The target was aminoglycoside N(3)-acetyltransferase.

Target sequence: MTQDLPHTTATLATDLRNLGLTGGDVVLVHSAVAAIGFVAGHVQAVAEALLTVLGPHGTLIVPTHTPNNTDPATWERPPVPETWWPVIREQSPGFDPQRTPSRWMGALSETIRTWPGTLRSTHPETSFAAIGPLAATITADHPLHDGLGDRSPLGALYRADGKVLLLGCDHANNTSLHLAECRQPDPPAEPHGAAVRNPDGTSTWHTWTSPVADETDFDDIGRAYEKTGPVTTGRVGNATTRLMPQRALVDFATTWITQNRTT

Starting nanobody, numbered sequentially along the chain: EVQLVESGGGVVQPGRSLRLSCAASGFTLRRFSMHWVRQAPGKGLEWIGNIIIGGGTKYNPSLKSLVTISRDDSTNTLYLQMNSLRAEDTAIYYCARLVRIGGIVYFSYWGKGTLVTVSS

Modelled complex:
Amino acid sequence: MTQDLPHTTATLATDLRNLGLTGGDVVLVHSAVAAIGFVAGHVQAVAEALLTVLGPHGTLIVPTHTPNNTDPATWERPPVPETWWPVIREQSPGFDPQRTPSRWMGALSETIRTWPGTLRSTHPETSFAAIGPLAATITADHPLHDGLGDRSPLGALYRADGKVLLLGCDHANNTSLHLAECRQPDPPAEPHGAAVRNPDGTSTWHTWTSPVADETDFDDIGRAYEKTGPVTTGRVGNATTRLMPQRALVDFATTWITQNRTT
Amino acid sequence: EVQLVESGGGVVQPGRSLRLSCAASGFTLRRFSMHWVRQAPGKGLEWIGNIIIGGGTKYNPSLKSLVTISRDDSTNTLYLQMNSLRAEDTAIYYCARLVRIGGIVYFSYWGKGTLVTVSS
């Protein structure tokens, strides 16, 4: 990695503004922070740059998913021993929006999840965190059966006509494309399970069904979208970064999936 | 119940070709993206490639010229064609259906694997 100077909160904020992020925006950020390069103040400076550009009237959203709080029967092959499954289901502390760390969502997501004033939705697998004036609206009413659909924070972002920022990552990480999957007629579905913490401190094992999430062709969807759809590409630090309206993206992807997944 | 059953493994001489099969039941194969993965003795899992719902394929760059993934919708079967086999291709080969969100595997369905031994 070769840099003349470290990136800073101020230089990253300039890069974000040049890309088209502005005060008052409502934005869902997916990030690979390492792609930015060296930043004075590390991930804290990245978070501060985003919040500085958005200002007091903007809302920042990050994924705070917990894939390690799921049914042990579905973990890697071989997962933990089968004799452990009932113990894990019955005796895990359960998902708690305040206590449960996110897993594998990147350093920015966890930094924002713990930022003062951040709110988090209650889905035990696919929660999102948000800070700003629309945070309560974005994170409200996240039902088990609709973790990535119209009743999730992805749907709330769609209704707010918000934006998606892919900071140093590509459309394979573009979670908003799952909303297009959920909007298909009769999408295939699968069972899910997770422990959820009750108000009294006990936990309950919940099961539900949700549409299958299949990101395998998301880079293809993204490439097709970028040929004609609104997207701004530029650099934030060293990171190739894309900013796009979420509604335009999801509308395009909904049609694309209908046309291309029915061979 | 979702099941994946690999077959076609065995002992094969270097330089030869081999086609592995993965019979799927409990779901319609063409409605899901499918993957082939292998594990050599004492090594971690190595991704070989995938076939997406529309039929497109992508491969591990180190294996791209040596393998082909295909499927037969009429028999609900996934295939891995391997050519010019070498001793380092000795491994247990698995087919898998993965649920991924944001690049992260949430849960997966795997076959039991089929052993390929490349040996004189």
């Amino acid at each position: 990695m070769t840099q003349d100077l470290p990136h800073t909160t101020a230089t990253l904020a300039t890069d974000l503004r040049n890309l088209g992020l502005t005060g008052g925006d409502v934005v869902l950020v997916h990030s690979a922070v390492a792609a930015i390069g060296f930043v004075a103040g590390h991930v804290q400076a990245v978070a501060e740059a985003l919040l500085t550009v958005l200002g007091p009237h903007g809302t920042l959203i990050v994924p705070t998913h917990t894939p390690n709080n799921t049914d042990p029967a579905t973990w890697e092959r071989p997962p933990v021993p089968e004799t452990w499954w009932p113990v894990i289901r019955e005796q895990s502390p359960g998902f708690d929006p305040q206590r449960t760390p996110s897993r594998w969502m990147g350093a920015l997501s966890e930094t924002i999840r713990t930022w003062p004033g951040t709110l988090r939705s209650t889905h035990p697998e696919t929660s999102f965190a948000a800070i700003g004036p629309l945070a309560a609206t974005i994170t409200a009413d996240h039902p088990l059966h609709d973790g990535l659909g119209d009743r999730s924070p992805l749907g709330a972002l769609y209704r707010a006509d918000g934006k998606v920022l892919l900071l140093g990552c590509d459309h394979a990480n573009n979670t908003s494309l799952h909303l297009a999957e959920c909007r298909q007629p009769d999408p295939p579905a699968e069972p899910h399970g997770a422990a959820v913490r009750n108000p009294d401190g006990t936990s309950t094992w919940h099961t539900w069904t949700s549409p299958v999430a299949d990101e395998t062709d998301f880079d293809d969807i993204g490439r097709a979208y970028e040929k004609t759809g609104p997207v701004t590409t530029g650099r934030v630090g060293n990171a190739t970064t894309r900013l796009m309206p979420q509604r335009a993206l999801v509308d395009f992807a909904t049609t694309w999936i209908t046309q291309n997944r029915t061979t | 119940e979702v099941q994946l059953v690999e077959s076609g493994g065995g002992v094969v001489q270097p330089g030869r070709s081999l086609r592995l099969s993965c019979a799927a039941s409990g779901f319609t194969l063409r409605r899901f993206s499918m993957h082939w993965v292998r594990q050599a003795p004492g090594k971690g899992l190595e991704w070989i490639g995938n076939i997406i719902i529309g039929g497109g394929t992508k491969y591990n760059p180190s294996l791209k010229s040596l393998v082909t993934i295909s499927r037969d919708d009429s028999t609900n079967t996934l295939y891995l064609q391997m050519n010019s086999l070498r001793a380092e291709d000795t491994a247990i080969y698995y087919c898998a259906r993965l649920v991924r969100i944001g690049g992260i595997v949430y849960f997966s369905y795997w076959g039991k694997g089929t052993l390929v031994t490349v040996s004189s």

All structures and outcomes described here were computed, and none was measured in an experiment.

## Mutant 1: G103K

The G103K mutant, modelled with the target, was seemingly a far weaker binder. Gly103, in the binder's CDR3 loop, had hydrogen-bonded through its backbone to target Glu215. With lysine, the complex could not be placed reliably, so any penalty for added bulk or lost flexibility was only an inference. The starting design remained the template.

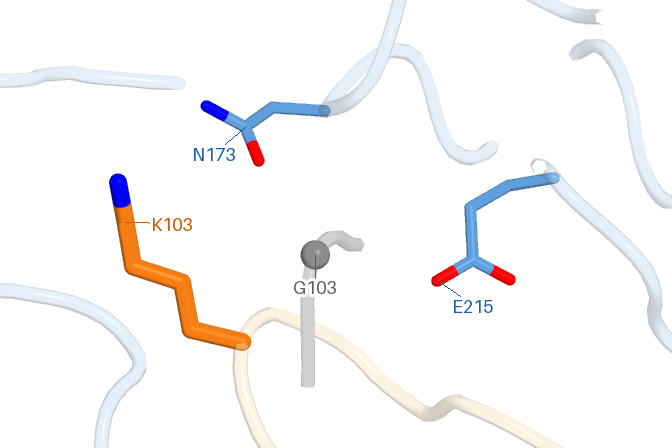
G103K near target Asn173 and Glu215, with the old side chain in gray, the new one in orange and target residues in blue. Throughout, dashed lines are the polar contacts of just the one model drawn; only those that persist from model to model count as bonds in the text.

## Mutant 2: G102A

G102A brought essentially no predicted change from the template and was not kept. Alanine preserved this CDR3 position's backbone hydrogen bonds to target Asn173 and Glu215, suggesting room for a methyl group. Elsewhere, binder Val105 gained contact with target Glu76, while binder Tyr106 lost its hydrogen bond to target His65.

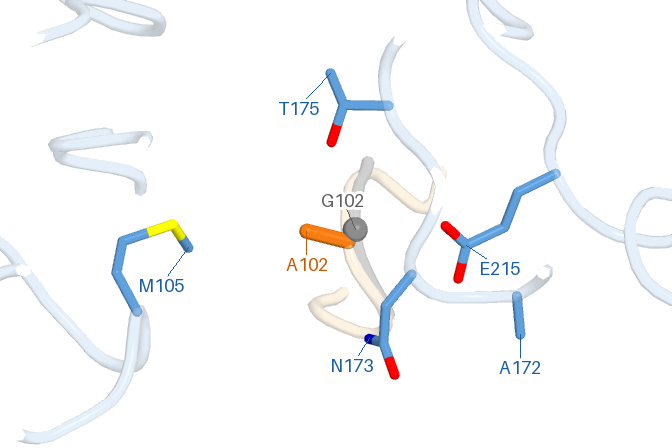
G102A among target Met105, Ala172, Asn173, Thr175 and Glu215.

## Mutant 3: S33I and Y106D

Placed together in the template, S33I and Y106D shifted predicted binding very unfavorably. Ser33 in CDR1 had hydrogen-bonded to target Asp214 and Thr216, and Tyr106 in CDR3 had bonded to target His65 while resting against Pro67 and Thr126. The swaps gave up both serine's hydroxyl and tyrosine's ring, but the mutant had no dependable pose, and neither could be blamed alone. Both were dropped.

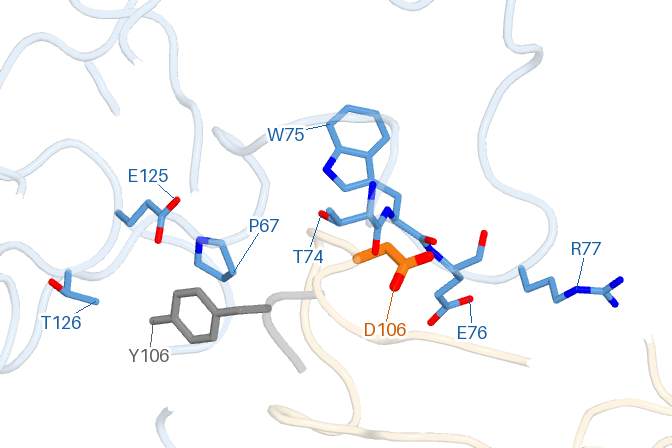
Y106D laid onto the earlier design's pose, near target Pro67, Glu76, Glu125 and Thr126.

## Mutant 4: Y106F

In the Y106F mutant, the binder's predicted hold on the target was stronger. Without the hydroxyl, the hydrogen bond to target His65 gave way to packing, and the ring kept Pro67 and Thr126 while adding Glu125. This patch apparently suited the aromatic ring better without a polar tip, which is costly to remove from water. Y106F entered the template.

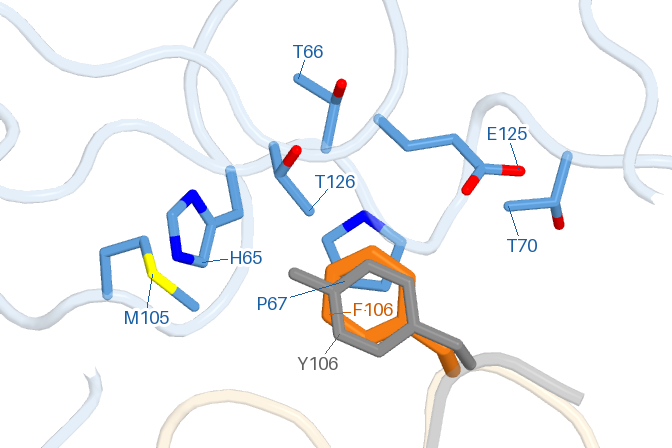
Y106F beside target His65, Pro67, Glu125 and Thr126.

## Mutant 5: G103L

Modelled in complex, the G103L mutant appeared to be a much weaker binder and was discarded. No trustworthy pose emerged to show what became of the backbone hydrogen bond to target Glu215. Since neutral leucine fared as badly as lysine, size or backbone geometry seemed a likelier cause than charge.

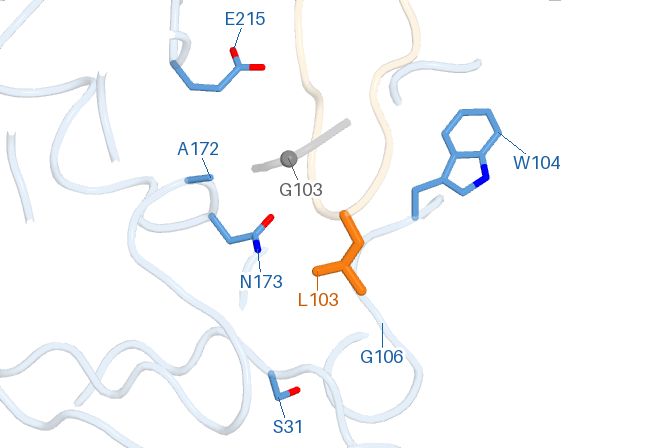
G103L with target Trp104, Ala172, Asn173 and Glu215.

## Mutant 6: F107Q

F107Q was a predicted improvement on the template. The CDR3 phenylalanine had lain against target Thr74, Glu190 and His192. Glutamine kept the Thr74 contact and hydrogen-bonded to the glutamate and histidine, so an amide plausibly matched this polar surface better than a nonpolar ring. Binder Val99 and Tyr109 also settled against target Glu190. The swap was carried forward.

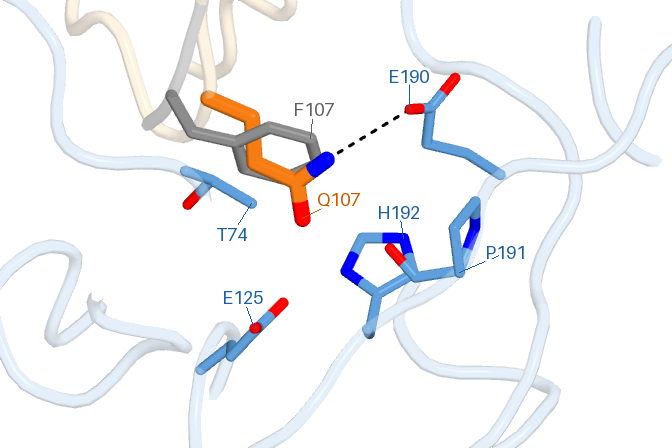
F107Q beside target Thr74, Glu190, Pro191 and His192.

## Mutant 7: I104V

I104V, when placed in the template, left predicted binding about where it was. The shorter CDR3 side chain still met target Pro67 and Trp104 and also touched Met105. Either branched residue seemed adequate for this hydrophobic patch, and the template retained isoleucine.

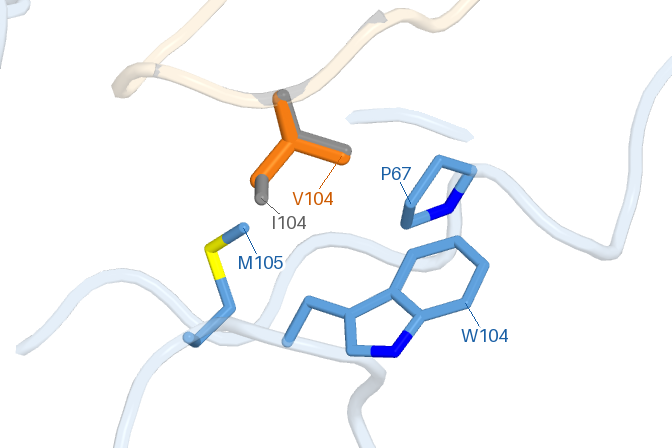
I104V against target Pro67, Trp104 and Met105.

## Mutant 8: R100S and G103K

With R100S and G103K, the binder's computed hold was weaker. In CDR3, Ser100 replaced arginine's salt bridge to target Glu215 with a hydrogen bond and paired its backbone with that of target Ala213. Lys103 formed a salt bridge with target Asp170 and leaned on Ala172 and Asn173, but lacked glycine's backbone bond to Glu215. Earlier results made lysine the likelier liability, although this pair did not separate the effects. Neither swap was kept.

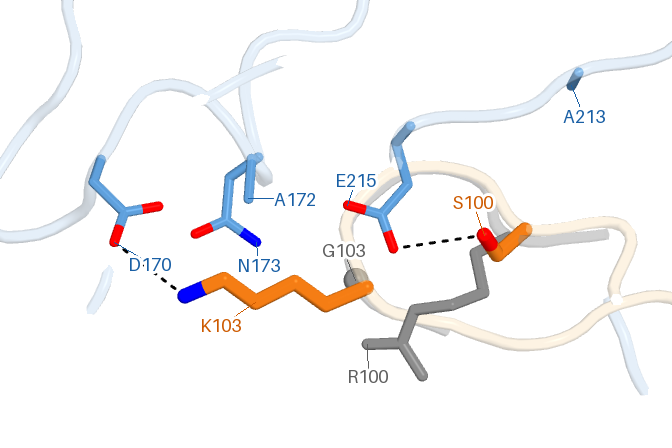
R100S and G103K with target Asp170, Ala172, Asn173, Ala213 and Glu215.

## Mutant 9: R97K and G102Q

The mutant carrying R97K and G102Q was modelled as a weaker binder and set aside. Lys97, at the base of CDR3, maintained the salt bridge to target Glu190. Binder Gln102 kept its backbone bonds, added hydrogen bonds to target His30 and Thr175, and touched Met105. However, target Glu190 lost its hydrogen bond from binder Gln107 and its packing with binder Tyr109. Those losses may have outweighed the gains, but could not be assigned to either swap.

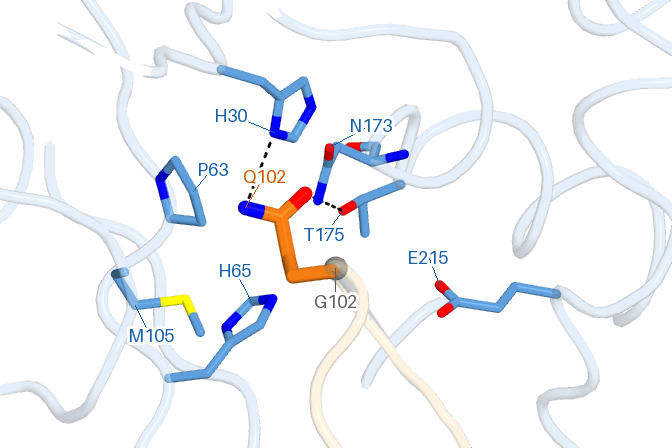
G102Q among target His30, Met105, Asn173, Thr175 and Glu215.

## Mutant 10: R100Y

R100Y was a predicted regression from the template and was not adopted. Tyrosine lay against target Glu215 without arginine's salt bridge and gained a backbone bond to Ala213, while binder Ile101 reached target Thr126. Binder Val99, Gln107 and Tyr109 all lost interactions with target Glu190, suggesting that the bulky ring disturbed the surrounding loop.

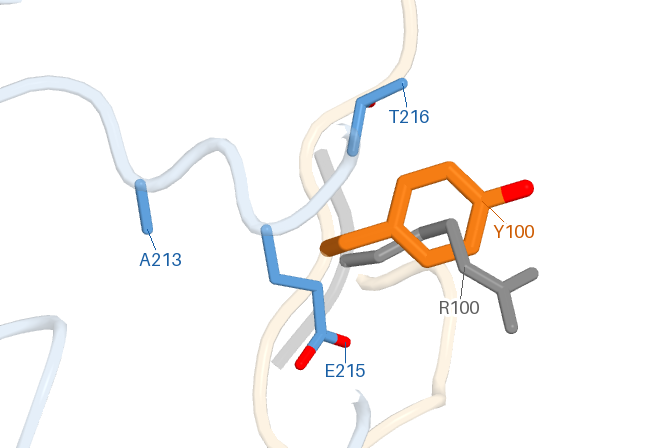
R100Y beside target Ala213, Glu215 and Thr216.

## Mutant 11: F32S

Introducing F32S shifted predicted binding unfavorably. The CDR1 phenylalanine had covered target Pro188 and Val212, whereas serine only grazed Asp214. Binder Ile53 gained contact with that aspartate, but binder Val99, Gln107 and Tyr109 again lost interactions with target Glu190. The ring probably supplied both hydrophobic packing and support for CDR3, and it stayed in the template.

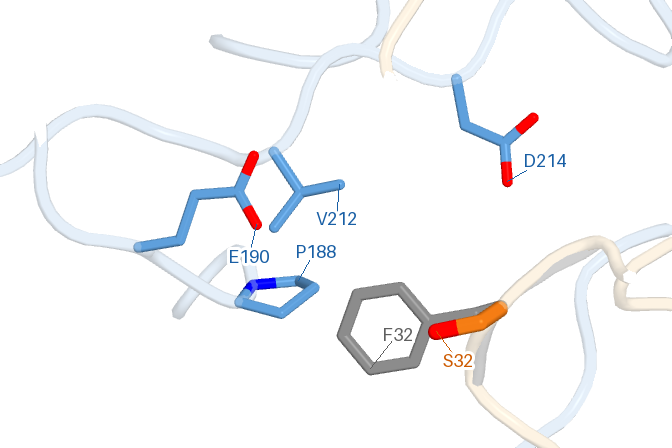
F32S with target Pro188, Glu190, Val212 and Asp214.

## Mutant 12: N50G

In the N50G mutant, the predicted hold was essentially unchanged. Asn50 in CDR2 had touched target Thr216, and glycine made no lasting contact. Binder His35 and Lys58 met Thr216 instead, and binder Arg31 gained a salt bridge to target Asp186, perhaps compensating. The template kept asparagine.

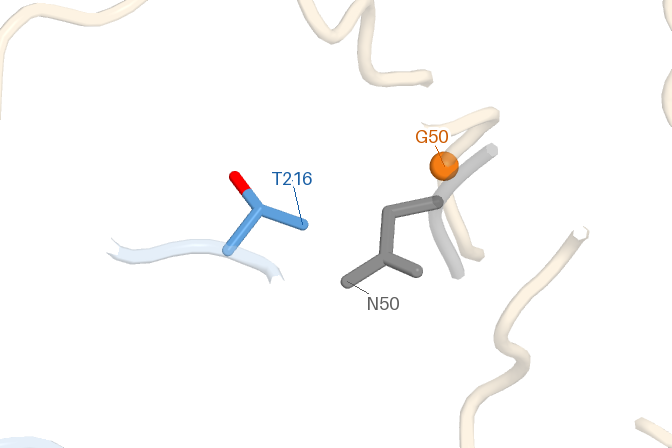
N50G next to target Thr216.

## Mutant 13: V99S and R100S

The mutant combining V99S and R100S, modelled with the target, was seemingly a stronger binder. In CDR3, Ser99 hydrogen-bonded to target Glu190, where valine had only packed. Ser100 gave up the salt bridge to target Glu215 but stayed against it, and its backbone bonded to target His178 and Ala213.

Small polar residues may have let the loop seat more closely, offsetting the interactions that binder Gln107 and Tyr109 lost with Glu190. Neither swap was tested alone, so the credit went to the pair, and both entered the template.

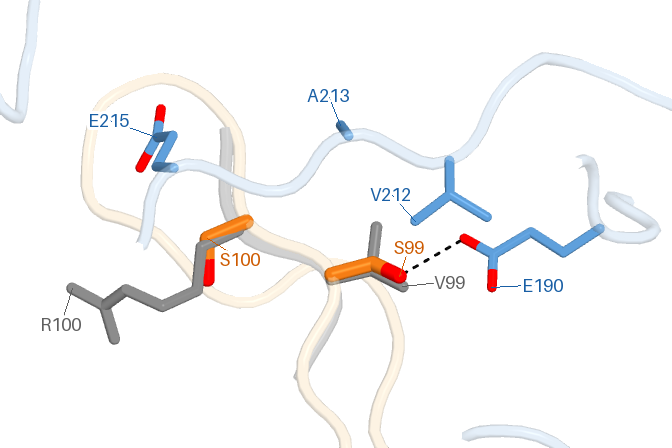
V99S and R100S with target Glu190, Val212, Ala213 and Glu215.

## Mutant 14: R97K

R97K alone was a predicted step back from the template and was rejected. Lysine preserved the salt bridge to target Glu190, and binder Gln107 regained its bond to that residue, but binder Ser100 lost its backbone bond to target His178. These contacts did not clearly explain the decline. Arginine's broader charged group may have positioned the loop better.

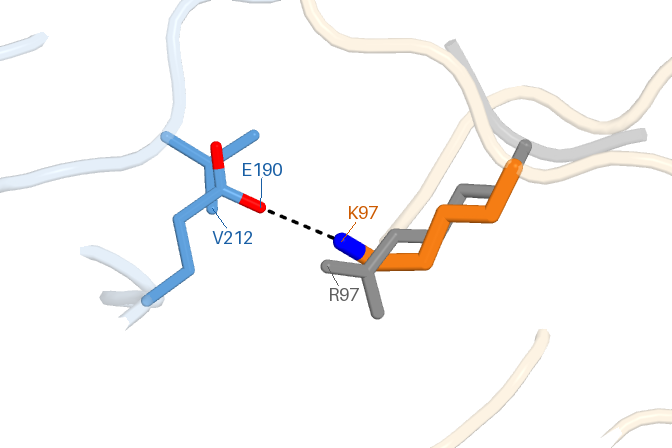
R97K near target Glu190 and Val212.

## What the predictions favored

The best design carried Y106F, F107Q, V99S and R100S, and was predicted to bind far better than the start, with a confidently modelled interface.

Final sequence: EVQLVESGGGVVQPGRSLRLSCAASGFTLRRFSMHWVRQAPGKGLEWIGNIIIGGGTKYNPSLKSLVTISRDDSTNTLYLQMNSLRAEDTAIYYCARLSSIGGIVFQSYWGKGTLVTVSS

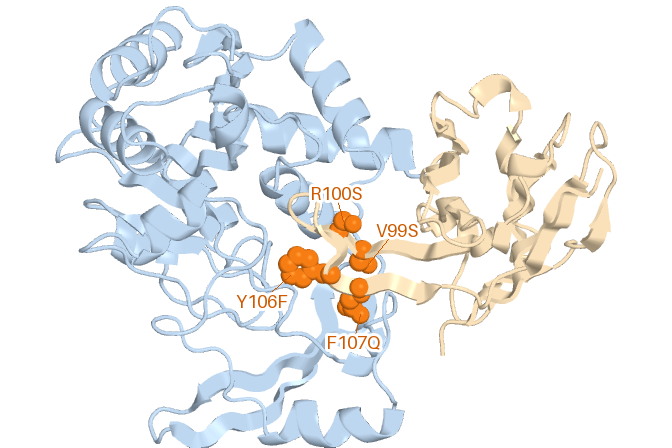
The whole final complex, with the target in pale blue, the binder in pale orange and side chains that differ from the start as orange spheres.

The predictions favored a CDR3 that engaged the target through its backbone, with binder Ser100, Gly102 and Gly103 bonding among target Asn173, His178, Ala213 and Glu215. Position 103 did best as glycine, while 102 also tolerated alanine.

Around that stretch, nonpolar side chains carried the packing: binder Ile101 on target Leu148, His178 and Ala213, isoleucine or valine at binder 104 on target Pro67 and Trp104, and binder Phe106 on target His65 and Pro67. In CDR1, Phe32 covered target Pro188 and Val212, and Ser33 bonded to target Asp214. Near target Glu190 and His192, the predictions preferred polar binder residues: arginine at 97, glutamine at 107, and serine at 99 together with serine at 100. The side chain of binder Asn50 appeared dispensable.

The models argued against large residues at binder 103, tyrosine at 100, lysine at 97 and shrinking Phe32 to serine. S33I, Y106D and G102Q lost ground only in combinations, leaving their individual costs uncertain. Extra contacts alone did not ensure better predicted binding, and the gains came where side chains matched the local polarity while the loop kept its backbone bonds.